# Substitutions in an antibody Fv against bacterial glutaredoxin

Target, glutaredoxin: MSSVPVLMYSTPSCPYCRMAESLLRSKGVTPEQIRIDRDPQQRQVMTTRSHGRHTVPQIFIGEQHVGGYDDLAALDKKGLLDGLLRGKS

Starting Fv, numbered sequentially along each of VH and VL: VH: EVQLVQSGAEVKKPGESLRISCKGSGYNFTGEPLEWVRQMPGKGLEWMGDIRILLDKATYSPSFQGHVTISADKSISTAYLQWSSLKASDTAMYYCARLYFKGNQLKNYWGQGTLVTVSS VL: DIVMTQTPLSLPVTPGEPASISCKSSQSIVDDEFDVNLVTWYLQKPGQSPQLLIYWASTRASGVPDRFSGSGSGTDFTLKISRVEAEDVGVYYCQNRWNGQFTFGQGTKLEIK

Here is the predicted structure of the unmutated complex.
């Protein structure tokens, strides 16, 4: 059984965040969400970890920075997402 | 321990091709982007671009777009910077670097540099 | 592209005296919604690779002495050394880390006079 942590930076009014969550849930994964809408420190952390990307969502699977929804969906289309979700425990 | 180890110095002529390398160890190589930085003799640092290795996606500074290629081979934890046709103005020290945020601290690791000399 | 302009470009200092380096960006590097200042400072000592000093405009990296401090927001950023030591010789660079194009300032060469 895989236990790779999945983290998503998000806001409440973020359509792509809901799409990313939906895709992950279709794989049996509920991401831990970090709300950035009123937390300047978490915005700085997100943007730093995402190398200047300041939009939500930003998705991390274990130690891997996936990126936003488009990046997550691209990995899934290539058949690479399932392996990442099962990674090392 | 995190290390970025670069390939050795190069002496080339204008028009020749070249690929230099940066091998990462001590961390999950695909987990963070790897960056390339140029420093011409006696000059400052210039960001050239990076690669998001997991996604195989390179981003380039406009000054270097179309002149260099950034790539990686994740099976051997190695990133590359490549020219198809060198110019004398490519004479410089080239660094690879990575930025890593963990434990509420930012850390920044640099390779030792690769000196490239292009002269006729 | 965001241009980072450093002043001065050359900074001779007597040991024990303060030093101050300015870095100005060509546009605000703060998101309207998020007040985030993604500016880093590096020191490149002679013959060495650069090393990180300051990130988020004002946060010291691990192991950096407290005589180094950073400040500023928006377009105006400053690195200060409260008392320069001989080991502080080298070239100081600011860098924009906003929006995926990570431009450096021109560098400020700090020398002991």
């Amino acid at each position: 059984m895989s236990s790779v942590p999945v983290l998503m930076y998000s806001t409440p009014s973020c359509p792509y965040c809901r799409m990313a969550e939906s895709l992950l849930r279709s794989k049996g994964v509920t991401p831990e969400q970090i709300r950035i809408d009123r937390d300047p420190q978490q915005r700085q952390v997100m943007t730093t970890r995402s190398h200047g990307r300041h939009t939500v969502p930003q998705i991390f699977i274990g130690e891997q920075h996936v990126g936003g929804y488009d990046d997550l969906a691209a990995l899934d289309k290539k058949g690479l997402l399932d392996g990442l979700l099962r990674g090392k425990s | 321990e995190v290390q970025l180890v670069q390939s050795g110095a190069e002496v080339k002529k204008p028009g020749e091709s070249l690929r230099i390398s940066c091998k990462g160890s001590g961390y999950n190589f695909t987990g963070e982007p790897l960056e390339w930085v140029r420093q011409m003799p006696g000059k400052g640092l210039e960001w050239m671009g990076d690669i998001r290795i997991l996604l195989d996606k390179a981003t380039y500074s406009p000054s270097f777009q179309g002149h260099v290629t950034i790539s990686a081979d994740k099976s051997i934890s190695t990133a590359y910077l490549q020219w198809s046709s060198l110019k004398a103005s490519d004479t410089a020290m080239y660094y690879c670097a990575r930025l890593y945020f963990k434990g509420n601290q930012l850390k920044n690791y640099w390779g030792q540099g690769t000196l490239v000399t292009v002269s006729s | 592209d965001i241009v980072m302009t450093q002043t001065p470009l050359s900074l001779p200092v007597t040991p024990g005296e303060p030093a101050s380096i300015s870095c100005k960006s060509s546009q605000s590097i703060v998101d309207d919604e998020f007040d985030v200042n993604l500016v880093t400072w590096y020191l490149q000592k002679p013959g060495q690779s650069p090393q990180l000093l300051i990130y988020w405009a004002s946060t010291r990296a691990s192991g950096v002495p407290d005589r180094f401090s950073g400040s500023g927001s928006g377009t105006d950023f400053t690195l200060k050394i409260s008392r320069v030591e001989a080991e502080d010789v080298g070239v100081y660079y600011c860098q924009n880390r906003w929006n995926g194009q990570f431009t450096f300032g021109q560098g400020t060469k700090l020398e002991i006079k």

All structures and binding outcomes here come from computational prediction, not from measurement.

## VH P33N/L54H/K57Y

VH P33N/L54H/K57Y is predicted to bind far worse than the starting design, which remains the parent. In the parent, VH P33 rests against target H51, VH L54 touches target Q64, V66 and L84, and VH K57 forms a salt bridge with target D71. The variant makes two nonpolar side chains polar and removes a positive charge. It has no reliable modelled pose, and the loss cannot be assigned to any one substitution.

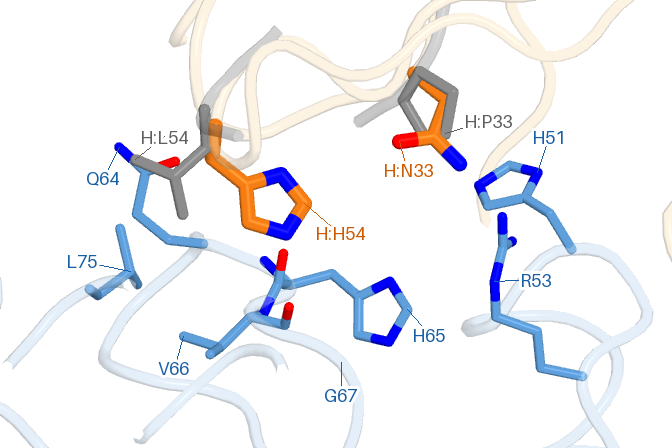
VH L54H and P33N overlaid on the parent's pose near target H51, Q64 and V66, with old side chains gray, new ones orange and target residues blue. Dashes in these pictures mark polar contacts in a single prediction; only those that persist from model to model count as bonds in the text.

## VH R52G

VH R52G underperforms in silico by a wide margin and is dropped. The parent's arginine, in CDR-H2, lies against target R53 despite their like charges and forms a salt bridge with target D71. Glycine can do neither, and it makes the backbone more flexible. The variant cannot be placed with confidence, which suggests that the arginine contributes much more than any repulsion costs.

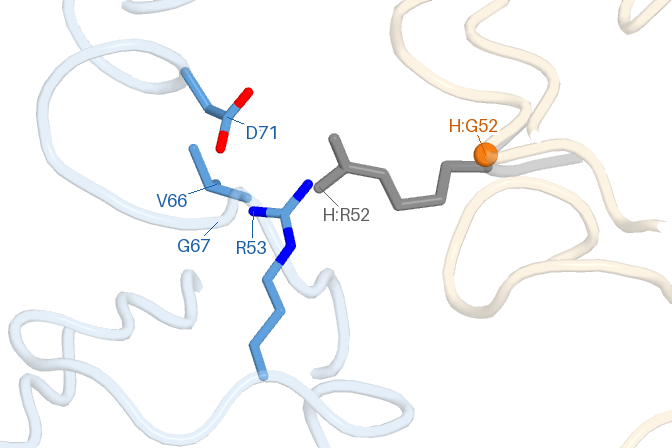
VH R52G with target R53, V66, G67 and D71.

## VH R52Y/L54Y

VH R52Y/L54Y is computed to be highly unfavorable, so the parent stands. Tyrosine at VH 52 offers bulk but no charge to pair with target D71, while tyrosine at VH 54 brings a large ring to the spot where leucine meets target V66 and L84. Lost charge pairing and crowding are both plausible causes, but no dependable pose emerges to distinguish them.

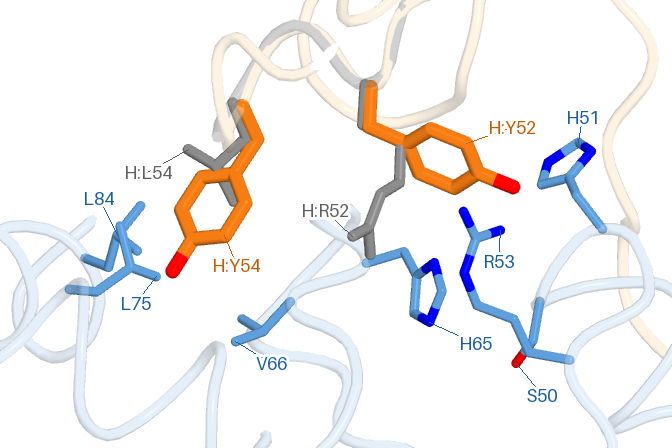
VH R52Y/L54Y overlaid on the parent's pose near target H51, R53, V66 and L84.

## VH F101L

VH F101L is predicted to bind better and becomes the parent. This CDR-H3 position meets helical target residues V45, T48 and R49 with either side chain. Elsewhere, VL D32 gains a salt bridge with target R43, and VL G100 and F102 engage target G52, while the backbone hydrogen bond from VH G31 to target H65 is lost. The smaller leucine may let the Fv settle more closely against the helix while keeping the contact hydrophobic.

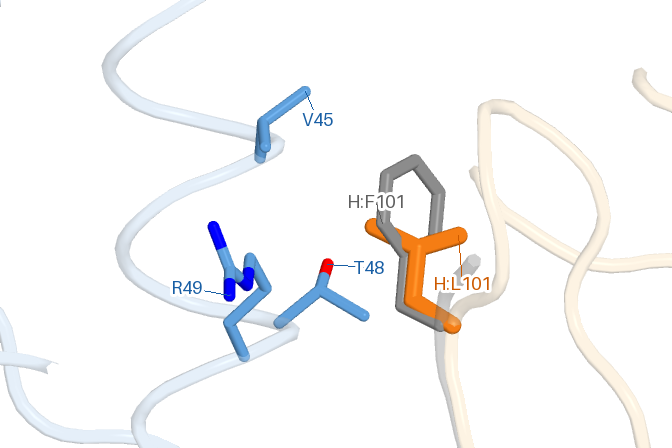
VH F101L with target V45, T48 and R49.

## VH N28L with VL F34Y

Combining VH N28L with VL F34Y outperforms the parent in silico, and both are carried forward. In CDR-H1, VH 28 trades a hydrogen bond to target Q64 for packing against target E63 and Q64, whose methylene groups can accommodate a leucine. In CDR-L1, the ring at VL 34 keeps its contacts with target P40 and R43 and adds a hydroxyl. The backbone bond between VL G100 and target G52 disappears. Either substitution, or both, could supply the gain.

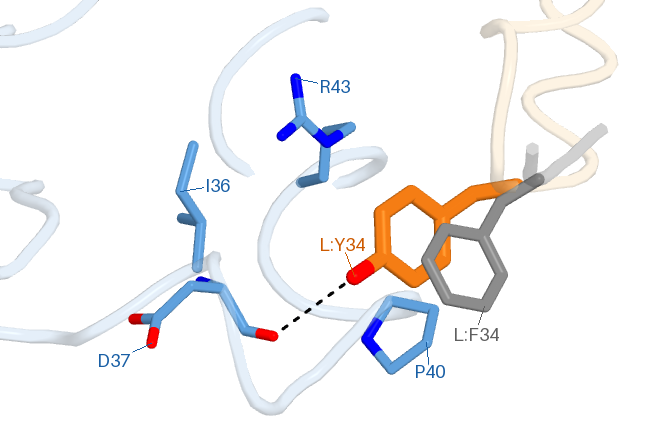
VL F34Y with target I36, D37, P40 and R43.

## VH L101F with VL W98Y

The pairing of VH L101F and VL W98Y is predicted to bind worse and is set aside. The restored phenylalanine touches the same target V45, T48 and R49, and tyrosine in CDR-L3 keeps tryptophan's contact with target H54. VH E32 even gains a hydrogen bond to target H51. These contacts do not explain the decline, although it agrees with the earlier preference for leucine at VH 101.

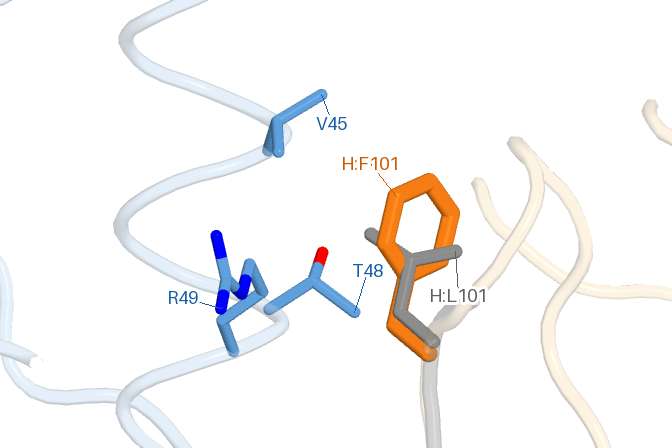
VH L101F with target V45, T48 and R49.

## VL L38M

VL L38M leaves predicted binding about the same and is not kept. Leucine in CDR-L1 touches target T47, whereas the longer, flexible methionine reaches T48 as well. VL W98 also picks up target T47. Touching more of the target does not by itself improve a design.

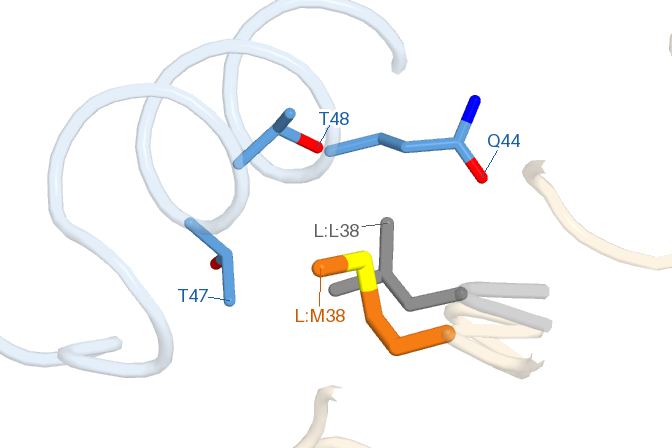
VL L38M with target Q44, T47 and T48.

## VH L55F with VL V36T/W98Y

Together, VH L55F and VL V36T/W98Y are computed to be neutral, and the parent is retained. VH F55 adds target V66 to leucine's contacts with D71 and L75, but neighboring VH L54 loses target V66 and L84, and VH R52 no longer lies against target R53. VL 36 shifts from target R43 to Q44, and VL Y98 adds a hydrogen bond from its backbone to target H54. VH T30 and E35 gain bonds to target Q64 and H51, respectively. The gains and losses may simply cancel.

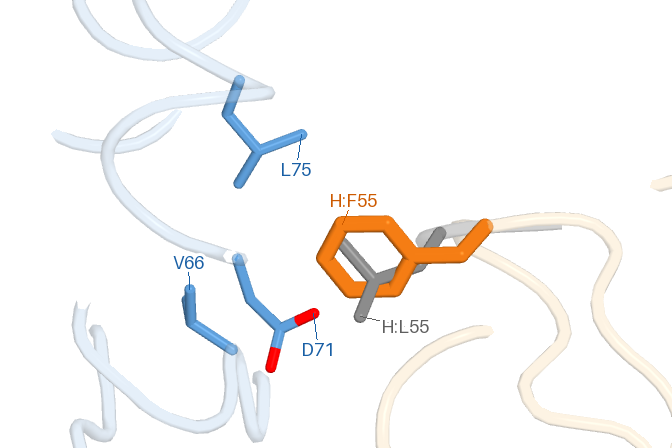
VH L55F with target V66, D71 and L75.

## VH G31K

VH G31K underperforms in silico and is discarded. In this parent, the CDR-H1 glycine again makes its backbone hydrogen bond with target H65. Lysine gives that up for a salt bridge with target E63, which VH L28 stops touching, while VL V36 gains contact with target Q44. An exposed charge pair competes with water, so it probably fails to repay the lost backbone pairing and packing.

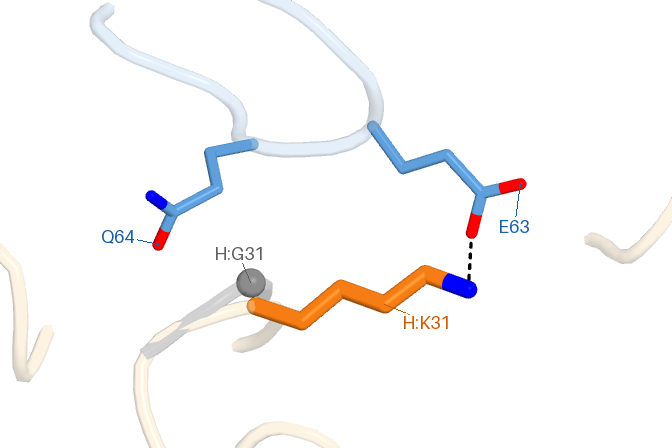
VH G31K with target E63 and Q64.

## VL N37T/L38M

With VL N37T/L38M, predicted binding is essentially unchanged, and the parent stays. VL N37 has no consistent contact with the target, and threonine only grazes target Q44, which VL V36 now also touches. VL M38 again spans target T47 and T48. Position 37 seems too peripheral for this small polar swap to matter.

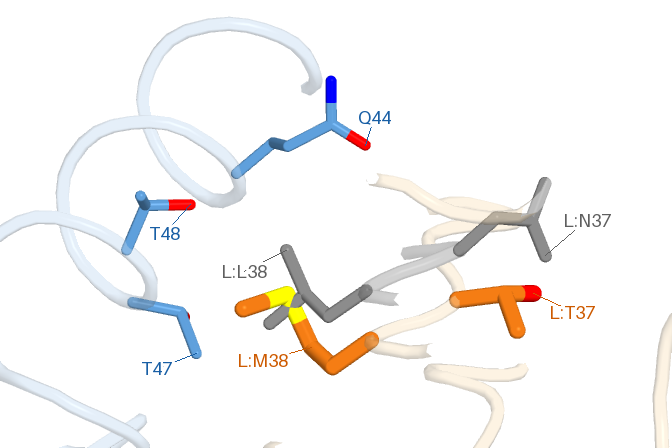
VL N37T/L38M with target Q44, T47 and T48.

## VH E32Q/L55F with VL L38M

VH E32Q/L55F with VL L38M is computed to be favorable and becomes the parent. VH E32 lay against target H51, whereas the neutral glutamine hydrogen-bonds to the backbone of target R49. Target H51 now touches VH E35 and hydrogen-bonds with VH D50, and the backbone of VH T30 bonds to target Q64. VH F55 covers target V66, D71 and L75, and VL M38 covers target T47 and T48. In exchange, VH L54 loses target V66 and L84, and VH K57 loses its salt bridge with target D71.

Because VH L55F and VL L38M previously appeared in neutral variants, VH E32Q is a tempting explanation: an amide can donate a hydrogen bond to a backbone carbonyl, which a carboxylate cannot. It is not tested alone, however, so the credit belongs to the combination.

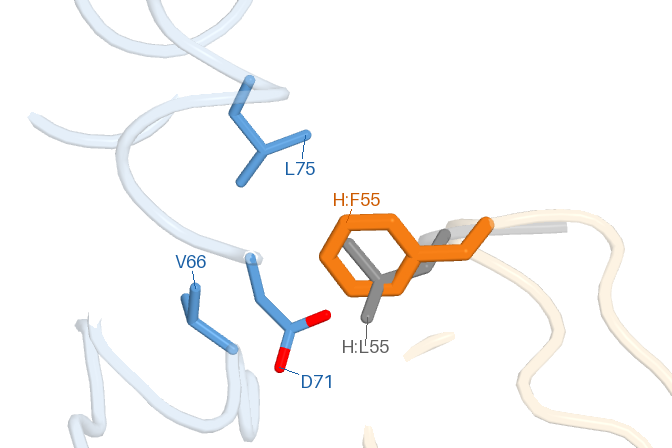
VH L55F with target V66, D71 and L75.

## VL W56Y

Predicted binding is worse for VL W56Y, and tryptophan is retained. In CDR-L2, the indole lies against target Q44 and V45 and hydrogen-bonds to T48. Tyrosine preserves that bond and touches target Q44 and T48, but both it and VH L101 lose target V45. The smaller ring probably leaves this hydrophobic spot poorly covered.

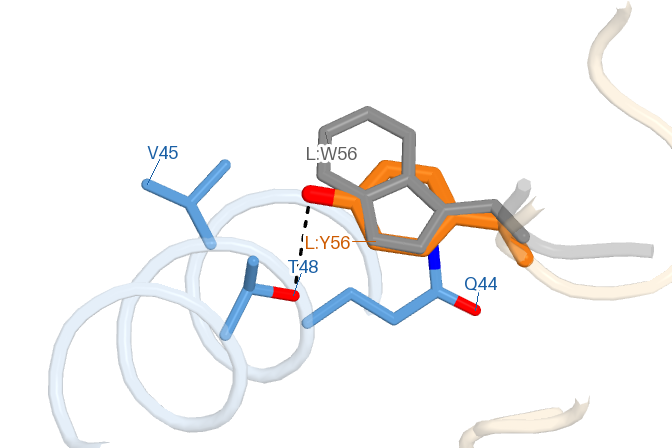
VL W56Y with target Q44, V45 and T48.

## VH L101D

VH L101D is predicted to bind far worse and is not adopted. Of leucine's partners, target V45, T48 and R49, aspartate keeps only R49, without forming a salt bridge. VH L106 picks up target T48, and VL D31 loses its packing against target R43. A short, charged side chain likely sacrifices hydrophobic contact and is costly to remove from water, even beside an arginine.

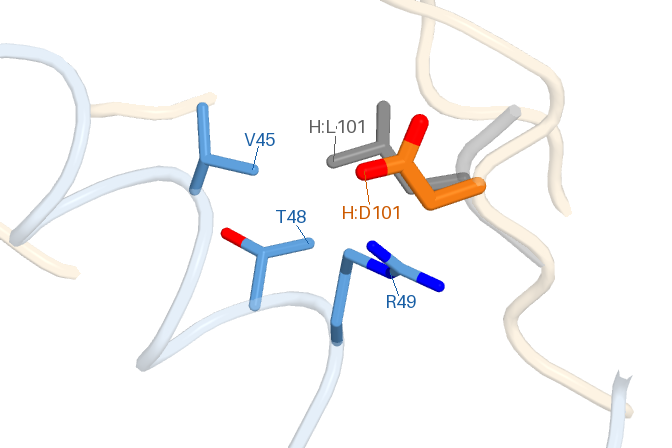
VH L101D with target V45, T48 and R49.

## VL D35N/W98Y/G100I

VL D35N/W98Y/G100I performs on par with the parent in silico and is not carried forward. VL 35 makes no lasting target contact as either residue. VL Y98 gives up target T47 but keeps H54 and adds a backbone hydrogen bond to it. VL G100 only brushes target H51 and G52, whereas isoleucine sits against G52. Meanwhile, VL N99 loses its backbone bond with target G52, and VL D31 its packing against target R43, so contacts appear to be exchanged without net benefit.

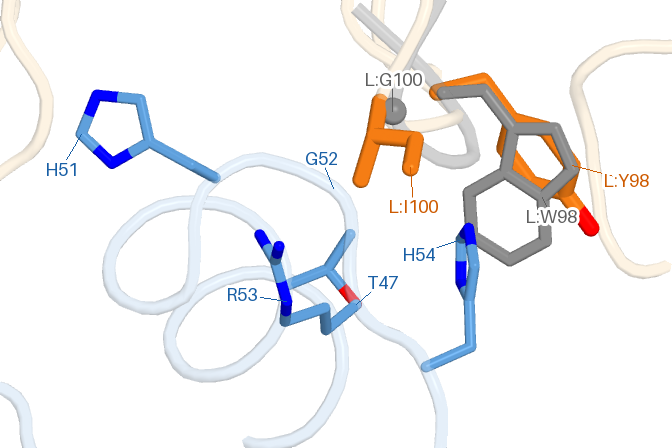
VL W98Y/G100I with target T47, H51, G52, R53 and H54.

## VL W98Y/G100I

VL W98Y/G100I is also computed to be neutral, leaving the parent in place. VL Y98 engages target H54 as before, VL I100 now leans against target R53, and the same VL D31 and N99 contacts are lost. The matching outcome suggests that VL D35N matters little.

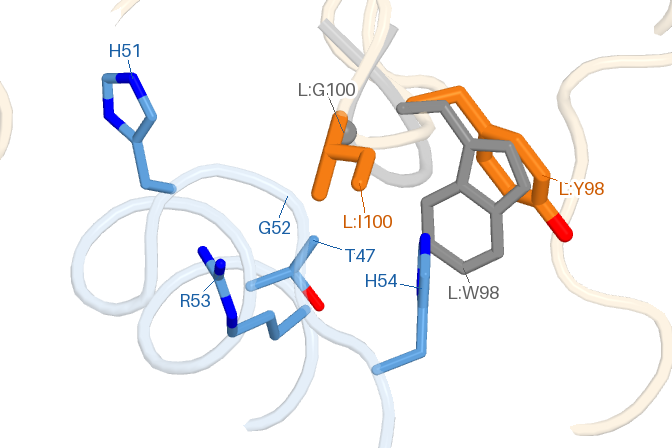
VL W98Y/G100I with target T47, H51, G52, R53 and H54.

## The resulting design

The best design carries VH N28L/E32Q/L55F/F101L and VL F34Y/L38M. It has a confidently modelled interface and is predicted to bind far better than the starting Fv.

Final sequence: VH: EVQLVQSGAEVKKPGESLRISCKGSGYLFTGQPLEWVRQMPGKGLEWMGDIRILFDKATYSPSFQGHVTISADKSISTAYLQWSSLKASDTAMYYCARLYLKGNQLKNYWGQGTLVTVSS VL: DIVMTQTPLSLPVTPGEPASISCKSSQSIVDDEYDVNMVTWYLQKPGQSPQLLIYWASTRASGVPDRFSGSGSGTDFTLKISRVEAEDVGVYYCQNRWNGQFTFGQGTKLEIK

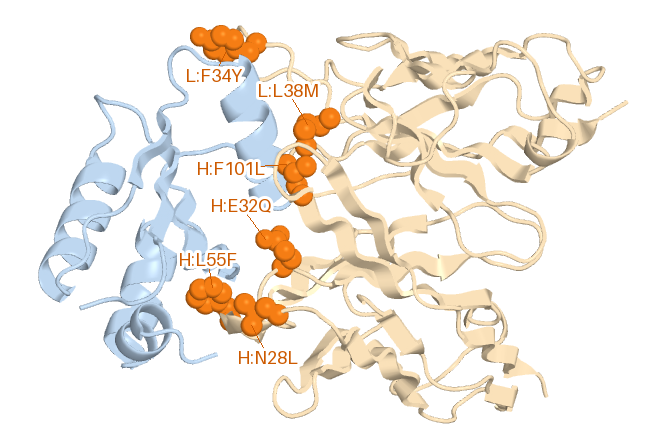
The whole final complex, with the target pale blue, the Fv pale orange and side chains that differ from the start as orange spheres.

## What this target wants from a binder

Along the target helix at Q44, V45, T48 and R49, the predictions favor hydrophobic cover of the right size: leucine at VH 101 and tryptophan at VL 56. Near target D71 they favor arginine at VH 52. Along the target strand, they favor glycine at VH 31, its backbone paired with H65.

Other preferences emerge only in combination: leucine at VH 28 against target E63 and Q64, an amide at VH 32 for the target R49 backbone, and nonpolar side chains at VH 54 and 55 around target L75. VL Y34 meets target P40 and bonds to the D37 backbone, while VH P33 and D50 and VL F102 surround target H51. VL 38 accepts leucine or methionine, and the substitutions tried at VL 35, 36, 37, 98 and 100 bring no evident gain.

The predictions argue against placing an acid at VH 101, shrinking the VL 56 ring, removing VH R52, or trading the backbone pairing at VH 31 for a surface salt bridge.